Scientist: The target is an archaeal bacteriohemerythrin: MSVRIVEIDEQHKGWLELVNYLYHSMRDGRSQEALALALKEMVDYSNNHFATEERLMKKYHYPHLELHRNEHESFRAKVRGYVENYNKENMVLAMDVVQFMSTWILNHIRTVDKGYSNYLIDKGIIRR

The starting minibinder is: MSAERRRLEREFDEALEEAFELWVEFFRLIEDPDADDDEIERAFERFTEKMEEAKRLYRKLRAV

Co-folded model of the target and the binder:
């Protein structure tokens, strides 16, 4: 198993825990604390994961690197918007953040990360 | 109004709980290598529809 694939899987498990925390915090009326944590984690994710992913895609000449960069820019813009609205309707914002995280998991994991893994297999960099 | 608020609170709580249950199923399917894309998309649609319902109920509750 490649280290890059394992790291992606670990980040997705972290997001499950985060969504669970947001959900329970919304039920308890403490969505502001959970939302602050979620936004911090999303910023850290964009700073660490995207840089690593883009560096590896460049190293191995992945032809769809620019598509990934565009999706990463859209993610950053969305997170910036959430941060700017943080002190307003925190319950609605928390629900919006959960939906955004879920959309990102669907679109990014199923279409983009799998495409990169298949590329590495086709190039003989990792095994099937 | 008070009865309406209590009804909306129950409906919101139920919608939010159901949305979370649907989210858990969606996430399980994302991690399943054998799940097909149509199954995943339907699970995502069910989750999304319920979360939008929860948001509408919450906005109504805040207006009461």
């Amino acid at each position: 198993m490649s280290v890059r694939i394992v790291e992606i899987d670990e980040q997705h498990k972290g997001w499950l825990e985060l969504v669970n925390y947001l959900y329970h915090s919304m039920r308890d009326g403490r969505s502001q604390e959970a939302l602050a944590l979620a936004l911090k984690e999303m910023v850290d994710y964009s700073n660490n994961h995207f840089a690593t992913e883009e560096r590896l895609m460049k190293k191995y000449h992945y032809p769809h690197l620019e598509l990934h960069r565009n999706e990463h820019e859209s993610f950053r813009a969305k997170v910036r918007g959430y941060v700017e609205n943080y002190n307003k309707e925190n319950m609605v914002l928390a629900m919006d953040v959960v939906q955004f995280m879920s959309t990102w998991i669907l679109n990014h994991i199923r279409t983009v990360d799998k495409g990169y893994s298949n590329y590495l297999i086709d190039k003989g960099i990792i095994r099937r | 109004m008070s009865a309406e608020r209590r009804r909306l609170e129950r409906e919101f709580d139920e919608a939010l709980e159901e949305a979370f249950e649907l989210w858990v199923e969606f996430f399980r399917l994302i991690e399943d290598p054998d799940a097909d894309d149509d199954e995943i998309e339907r699970a995502f649609e069910r989750f999304t529809e319920k979360m939008e319902e929860a948001k509408r109920l919450y906005r109504k509750l805040r207006a009461v």

Colleague: All structures and binding outcomes here are computer predictions, not measurements.

Scientist: What does F12I+I40W do to the binder? F12 rests against target M91 and M95, while I40 grazes target L106 and R110.

Colleague: Predicted affinity falls sharply. No reliable bound arrangement emerges, so contacts cannot show which substitution is responsible.

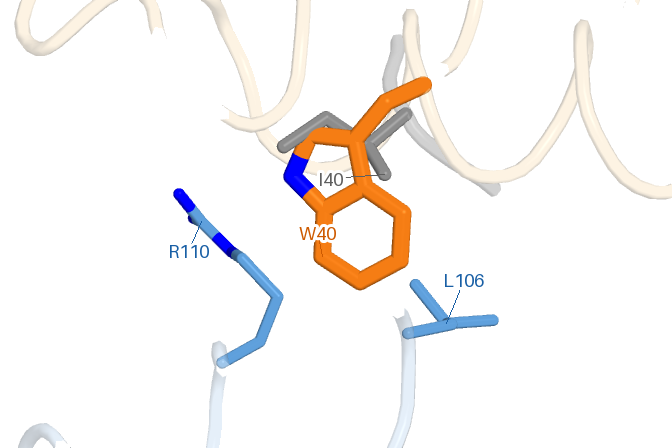
I40W is overlaid on the earlier pose near target L106 and R110, with the old side chain gray, the new one orange and target residues blue. These views use one predicted model apiece and draw its polar contacts as dashes; the discussion ignores those that don't recur across predictions.

Scientist: And F26Y+I30K? F26 contacts target S102 and L106, and I30 sits against target I105, L106 and I109.

Colleague: The pair is predicted to be very harmful. Y26 keeps target L106, but K30 only brushes I105. A charged lysine probably suits that hydrophobic patch poorly.

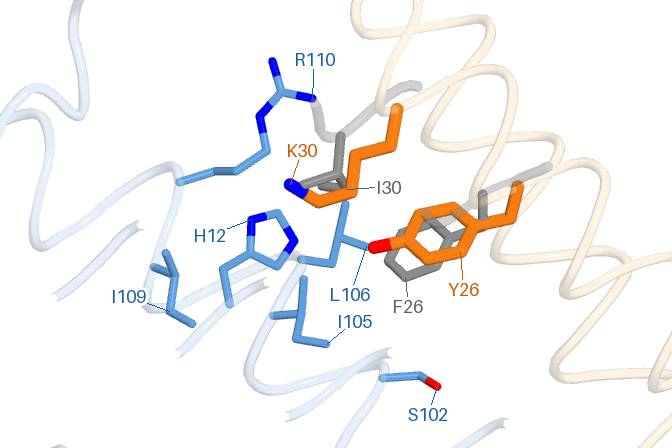
F26Y+I30K is shown with target S102, I105, L106 and I109.

Scientist: E17Y+F26H replaces the same phenylalanine, plus a glutamate that just reaches target Y23 and R27. What happens?

Colleague: There is a large decrease in predicted affinity. The binder cannot be placed with confidence, leaving the cause unclear.

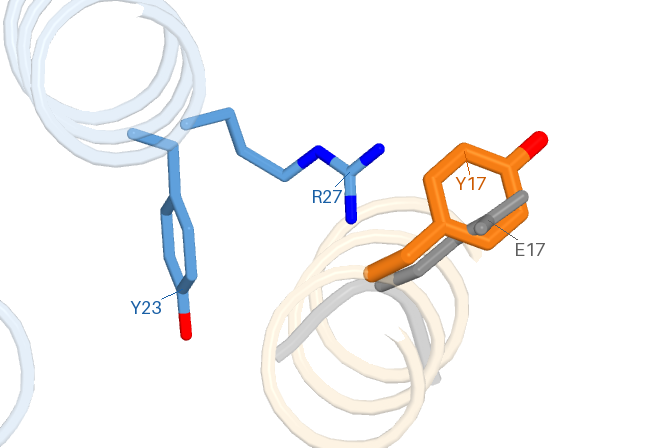
E17Y appears beside target Y23 and R27.

Scientist: What about F44T+R59K? F44 covers target S102, T103 and L106, while R59 skims target V92.

Colleague: Predicted affinity falls steeply. T44 retains only target L106, K59 has no stable partner, and contacts shift elsewhere. Threonine may be too small and polar to fill the ring's space.

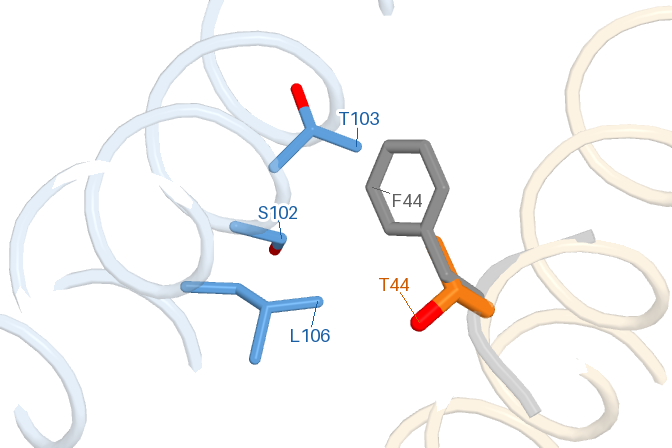
F44T is shown against target S102, T103 and L106.

Scientist: How does F12L+M51K fare? Both original residues touch target M95, with F12 also meeting target M91, and M51 meeting target V98 and Q99.

Colleague: It is predicted to be strongly harmful. Burying a lysine could be costly, but there is no dependable structure to support that explanation.

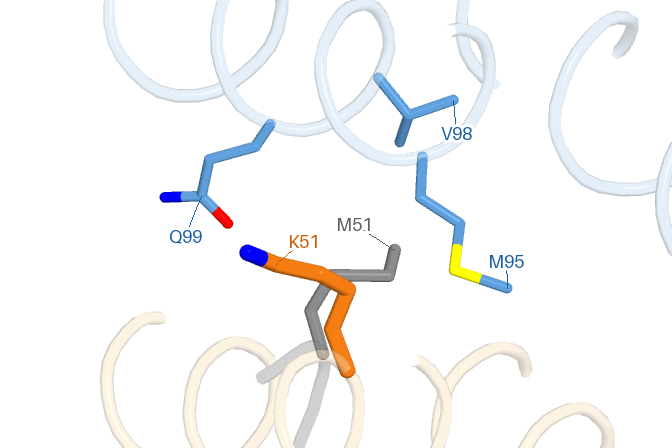
M51K appears with target M95, V98 and Q99.

Scientist: What does E17D+F20Y do? E17 lightly touches target Y23 and R27, and F20 lies against target N20 and Y23.

Colleague: Predicted affinity increases, and this variant replaces the starting design as the current lead. D17 forms a salt bridge with target R27. Y20 hydrogen-bonds to target N20 and H24, makes a backbone hydrogen bond with Y23, and packs against Y23 and H24. The hydroxyl seems to suit these polar neighbours, and the shorter acid may position its charge better, though their contributions cannot be separated.

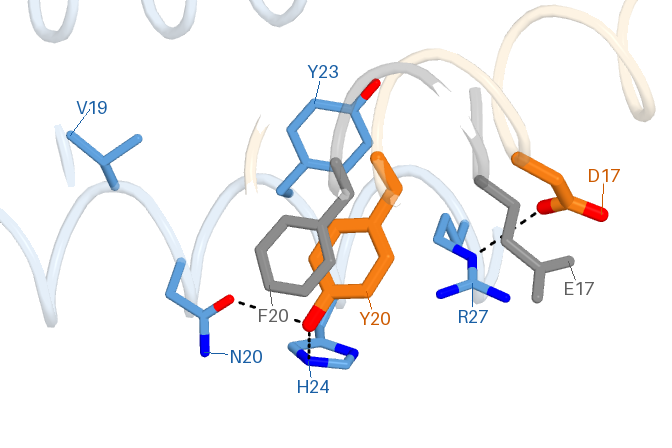
E17D+F20Y is shown with target N20, Y23, H24 and R27.

Scientist: On that background, what about F12Y+R62A? F12 contacts target M91 and M95, while binder R62 now lacks a steady partner.

Colleague: Predicted affinity decreases greatly. Y12 keeps target M95 but loses M91, and A62 grazes target E89. A hydroxyl may be unwelcome beside these methionines.

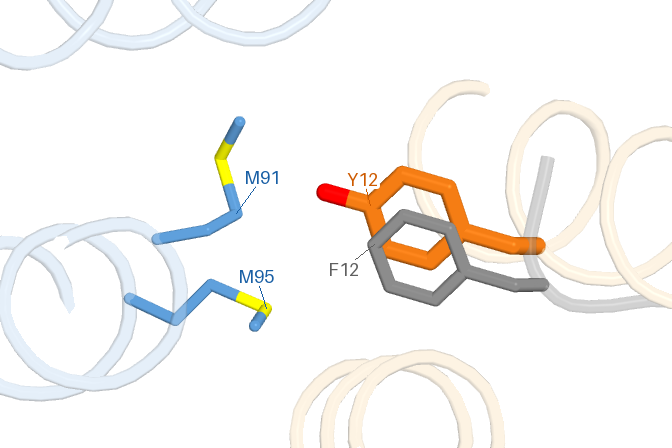
F12Y appears next to target M91 and M95.

Scientist: And L16V+E52A? Binder L16 leans on target Y23 and R27, and E52 hydrogen-bonds to target Q99.

Colleague: This brings a steep fall in predicted affinity. V16 keeps target R27 but trades packing against Y23 for a backbone hydrogen bond, and A52 loses the bond to Q99. Both replacements may be too short, and alanine has no polar side chain.

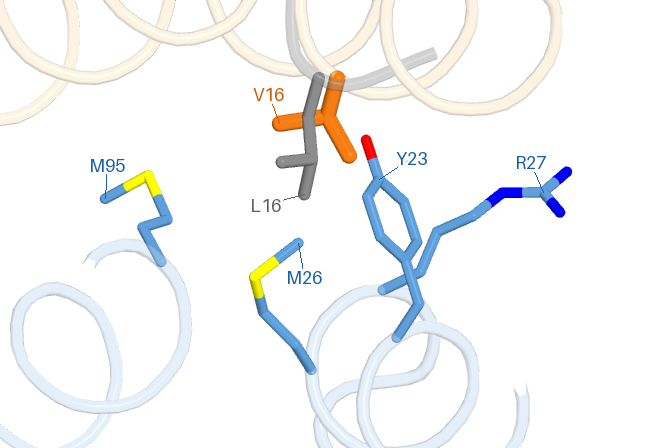
L16V is shown among target Y23, M26, R27 and M95.

Scientist: What follows from F26Y+A54V? In the current lead, F26 touches target L106 and A54 scarcely reaches target M95.

Colleague: Predicted affinity falls sharply. Yet Y26 hydrogen-bonds to the target backbone at S102 and L106, and V54 packs against target M95. Losses elsewhere may outweigh these gains, since binder F12 leaves target M91 and binder I30 leaves target I109.

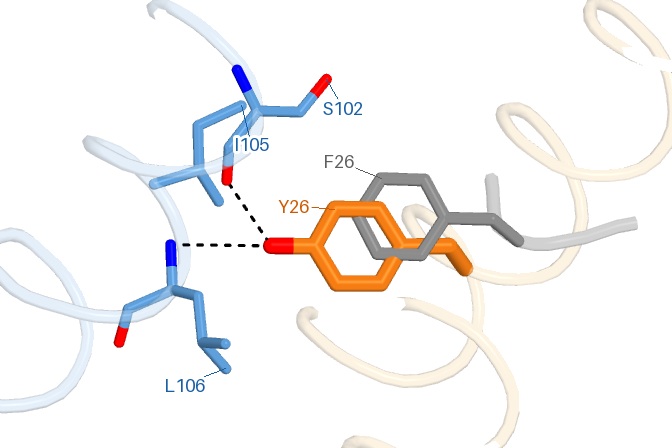
F26Y appears with target S102, I105 and L106.

Scientist: How about Y20K+E52Q? Y20 engages target N20, Y23 and H24, and E52 bonds to target Q99.

Colleague: Together they are predicted to be very harmful. K20 retains only packing against target Y23. Q52 hardly reaches target Q99, and binder K55 also loses its bond there. Disrupting both polar networks is the likely cause.

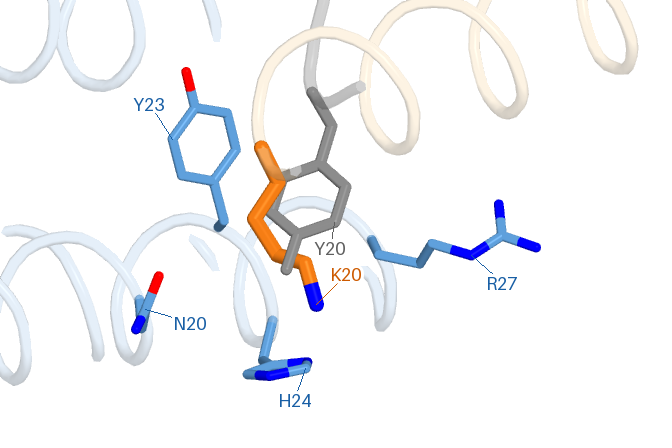
Y20K is shown with target N20, Y23, H24 and R27.

Scientist: What about F26T+Y58Q? F26 meets target L106, while Y58 lies across target M91, V92 and M95.

Colleague: Predicted affinity decreases. T26 still touches target L106, but Q58 loses target V92, and binder W23 loses its hydrogen bond to target S102. The smaller polar side chains probably cover hydrophobic surface less well.

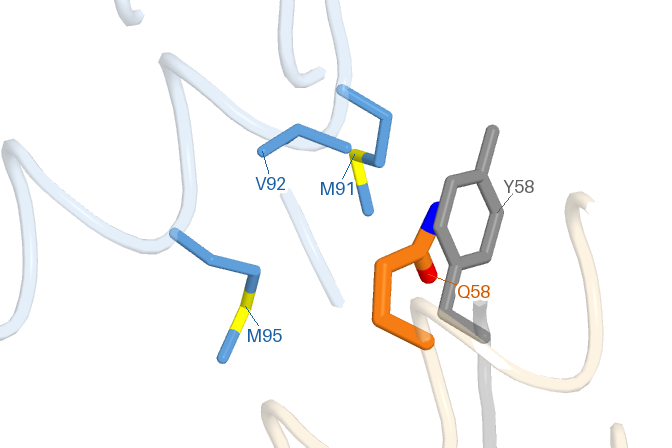
Y58Q appears beside target M91, V92 and M95.

Scientist: And M51A+A54V? M51 contacts target Y23, M95 and Q99, with A54 at the edge of M95.

Colleague: Predicted affinity falls. A51 loses target Y23, and although V54 gains target M95, binder F12 and Y58 both lose it. Extra bulk nearby apparently cannot replace methionine's reach.

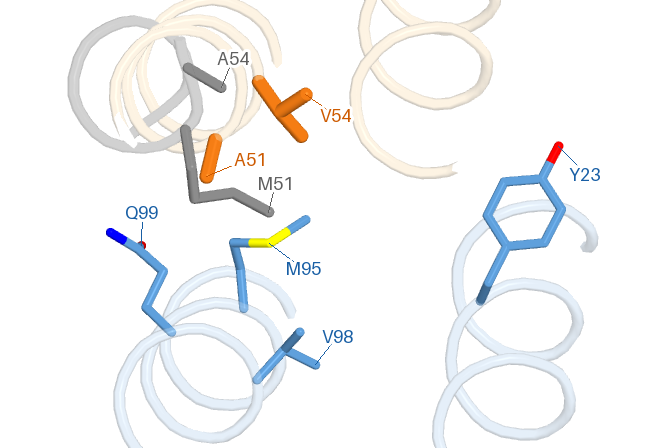
M51A+A54V is shown with target Y23, M95, V98 and Q99.

Scientist: What does F26W+F44L do? Both phenylalanines touch target L106, and F44 also meets target S102 and T103.

Colleague: Predicted affinity is about unchanged, so the current lead stays. W26 contacts target L16 and S102, while L44 holds target T103 and L106. Position 44 seems not to require an aromatic ring.

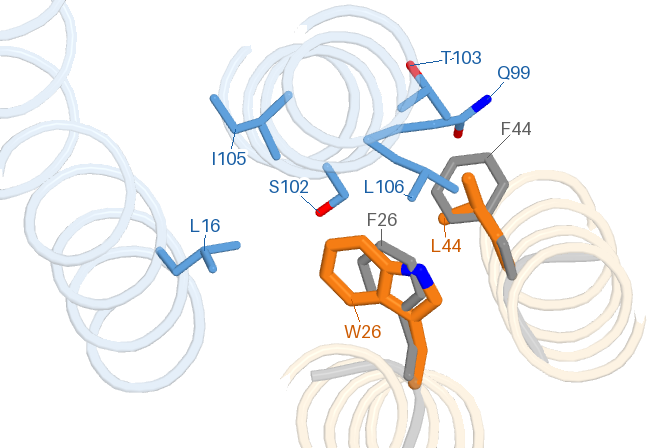
F26W+F44L appears with target L16, S102, T103 and L106.

Scientist: How does D17A+Y20L fare? D17 pairs with target R27, and Y20 bonds with target N20, Y23 and H24.

Colleague: The decrease in predicted affinity is large. A17 grazes target Y23 and L20 packs against it, but their salt bridge and hydrogen bonds are gone. Hydrophobic contact alone appears insufficient here.

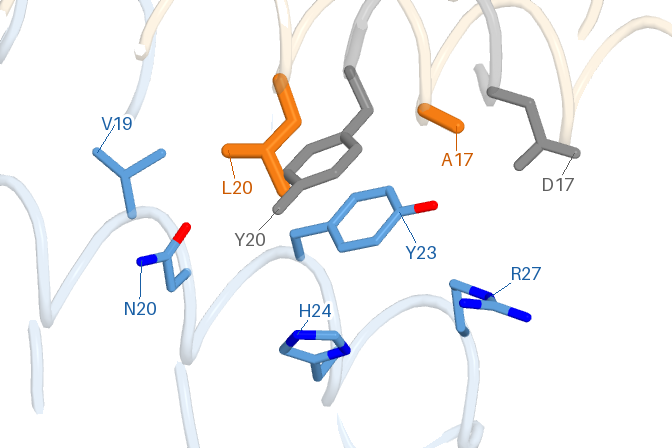
D17A+Y20L is shown near target N20, Y23, H24 and R27.

Scientist: What about F26Y+F44L, again replacing the rings that share target L106?

Colleague: It is predicted to be harmless, without displacing the current lead. Y26 hydrogen-bonds to the backbone of target S102 and packs against S102 and L106, while L44 touches target S102 and T103. Given the earlier F26Y variants, tolerance of tyrosine seems to depend on the accompanying substitution.

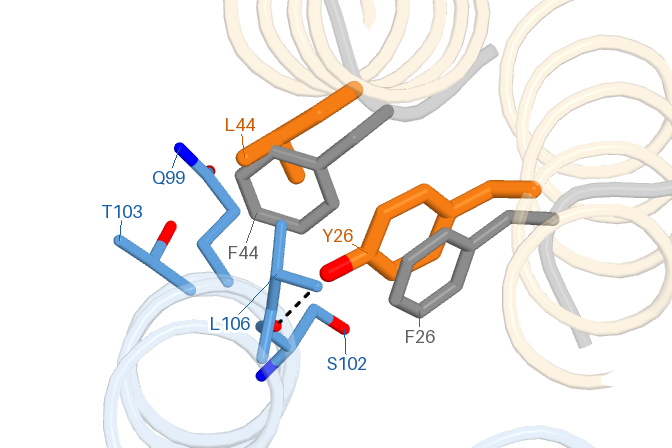
F26Y+F44L appears beside target S102, T103 and L106.

Scientist: And F44L+T48N? F44 covers target S102, T103 and L106, and T48 only brushes target Q99.

Colleague: Predicted affinity rises, making this the current lead. L44 keeps those partners, and N48 hydrogen-bonds to target Q99. Binder D37 and I40 also gain packing against target R110 and L106, respectively. The new amide plausibly helps, since the other F44L variants are neutral, but no variant isolates it.

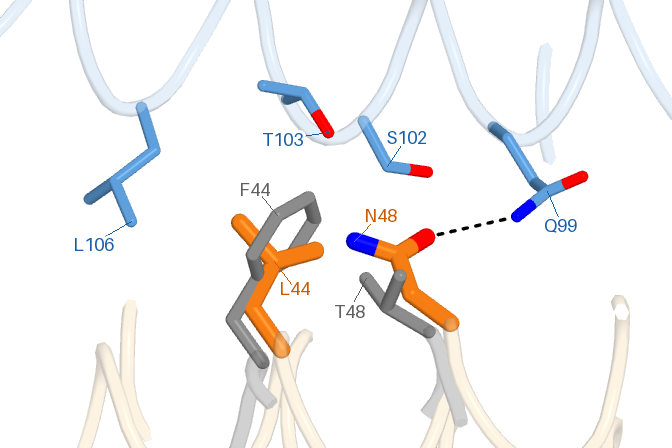
F44L+T48N is shown with target Q99, S102, T103 and L106.

Scientist: From there, what does M51I+E52D do? M51 touches target Y23, M95 and Q99, and E52 bonds to Q99.

Colleague: Predicted affinity holds roughly steady, and the pair is not carried forward. I51 and D52 preserve those contacts, probably because one remains hydrophobic and the other acidic.

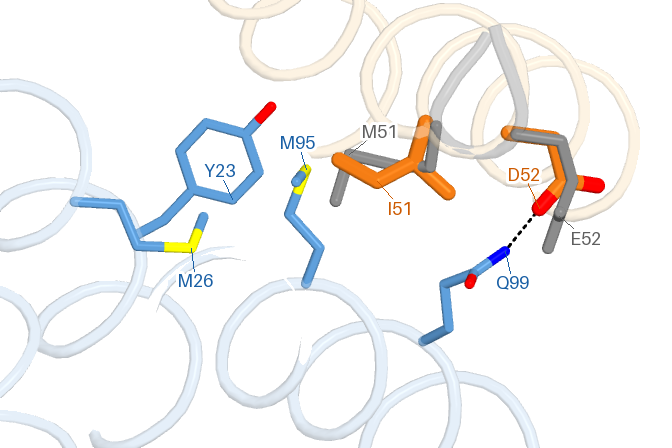
M51I+E52D appears with target Y23, M95 and Q99.

Scientist: How about E31W+A54R? E31 skims target M1 and K13, and A54 skims target M95.

Colleague: Predicted affinity decreases sharply. W31 spreads over target M1, H12, K13 and L16, and R54 meets target M95. However, binder F12 loses M95, Y20 loses its bond to target N20, and F26 loses target S102. Bulk at the rim may disturb the central fit.

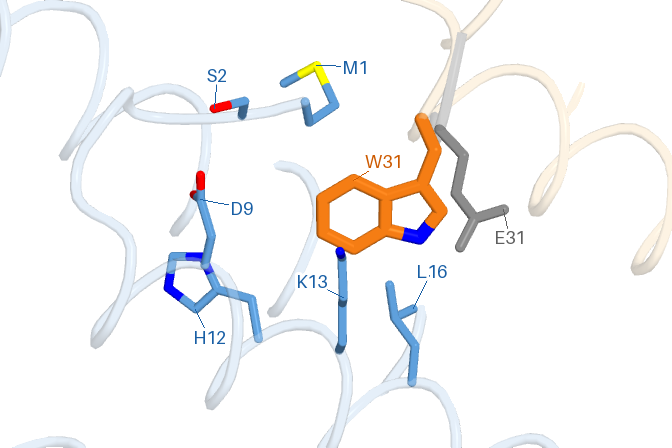
E31W is shown near target M1, H12, K13 and L16.

Scientist: And I30L+R62M? I30 touches target L16 and shares a backbone hydrogen bond with target M1, while binder R62 has no lasting contact.

Colleague: These are predicted to be harmless but offer no clear gain, so neither is kept. L30 preserves both interactions and adds packing against target M1, while M62 grazes target E89. Leucine appears to fill isoleucine's hydrophobic role.

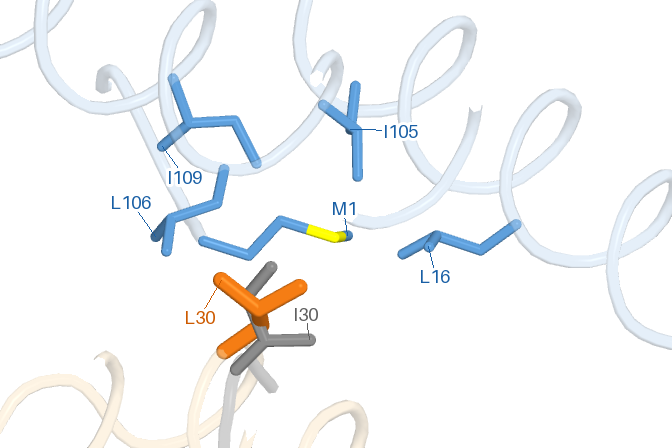
I30L appears among target M1, L16, I105, L106 and I109.

Scientist: Which design is best overall?

Colleague: The predictions favor the starting binder with E17D+F20Y+F44L+T48N: MSAERRRLEREFDEALDEAYELWVEFFRLIEDPDADDDEIERALERFNEKMEEAKRLYRKLRAV

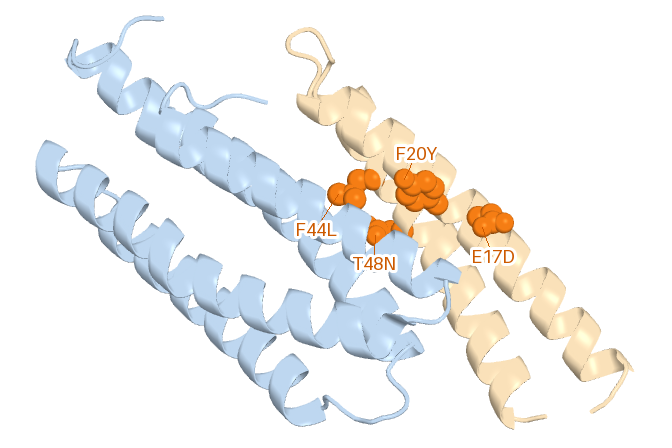
The whole complex shows the target in pale blue and the binder in pale orange, with E17D+F20Y+F44L+T48N as orange spheres.

Scientist: What does this target want from a binder?

Colleague: The predictions favor hydrophobic packing bordered by well-placed polar groups, though paired substitutions make individual preferences tentative. Binder F12 and Y58 cover target M91 and M95, while binder L16, F47 and methionine or isoleucine at 51 meet target Y23. Binder W23, F27 and an aliphatic residue at 30 contact target L16. A ring at 26 and leucine or phenylalanine at 44 suit the surface around target S102 and L106.

For polar contacts, they favor aspartate at 17 facing target R27, tyrosine at 20 facing target N20 and H24, and N48, an acid at 52 and K55 around target Q99. They disfavor removing those polar groups, shrinking the side chains at 16 or 51 substantially, replacing F12, putting lysine at 30 or 51 or threonine at 44, and crowding positions 31 and 54.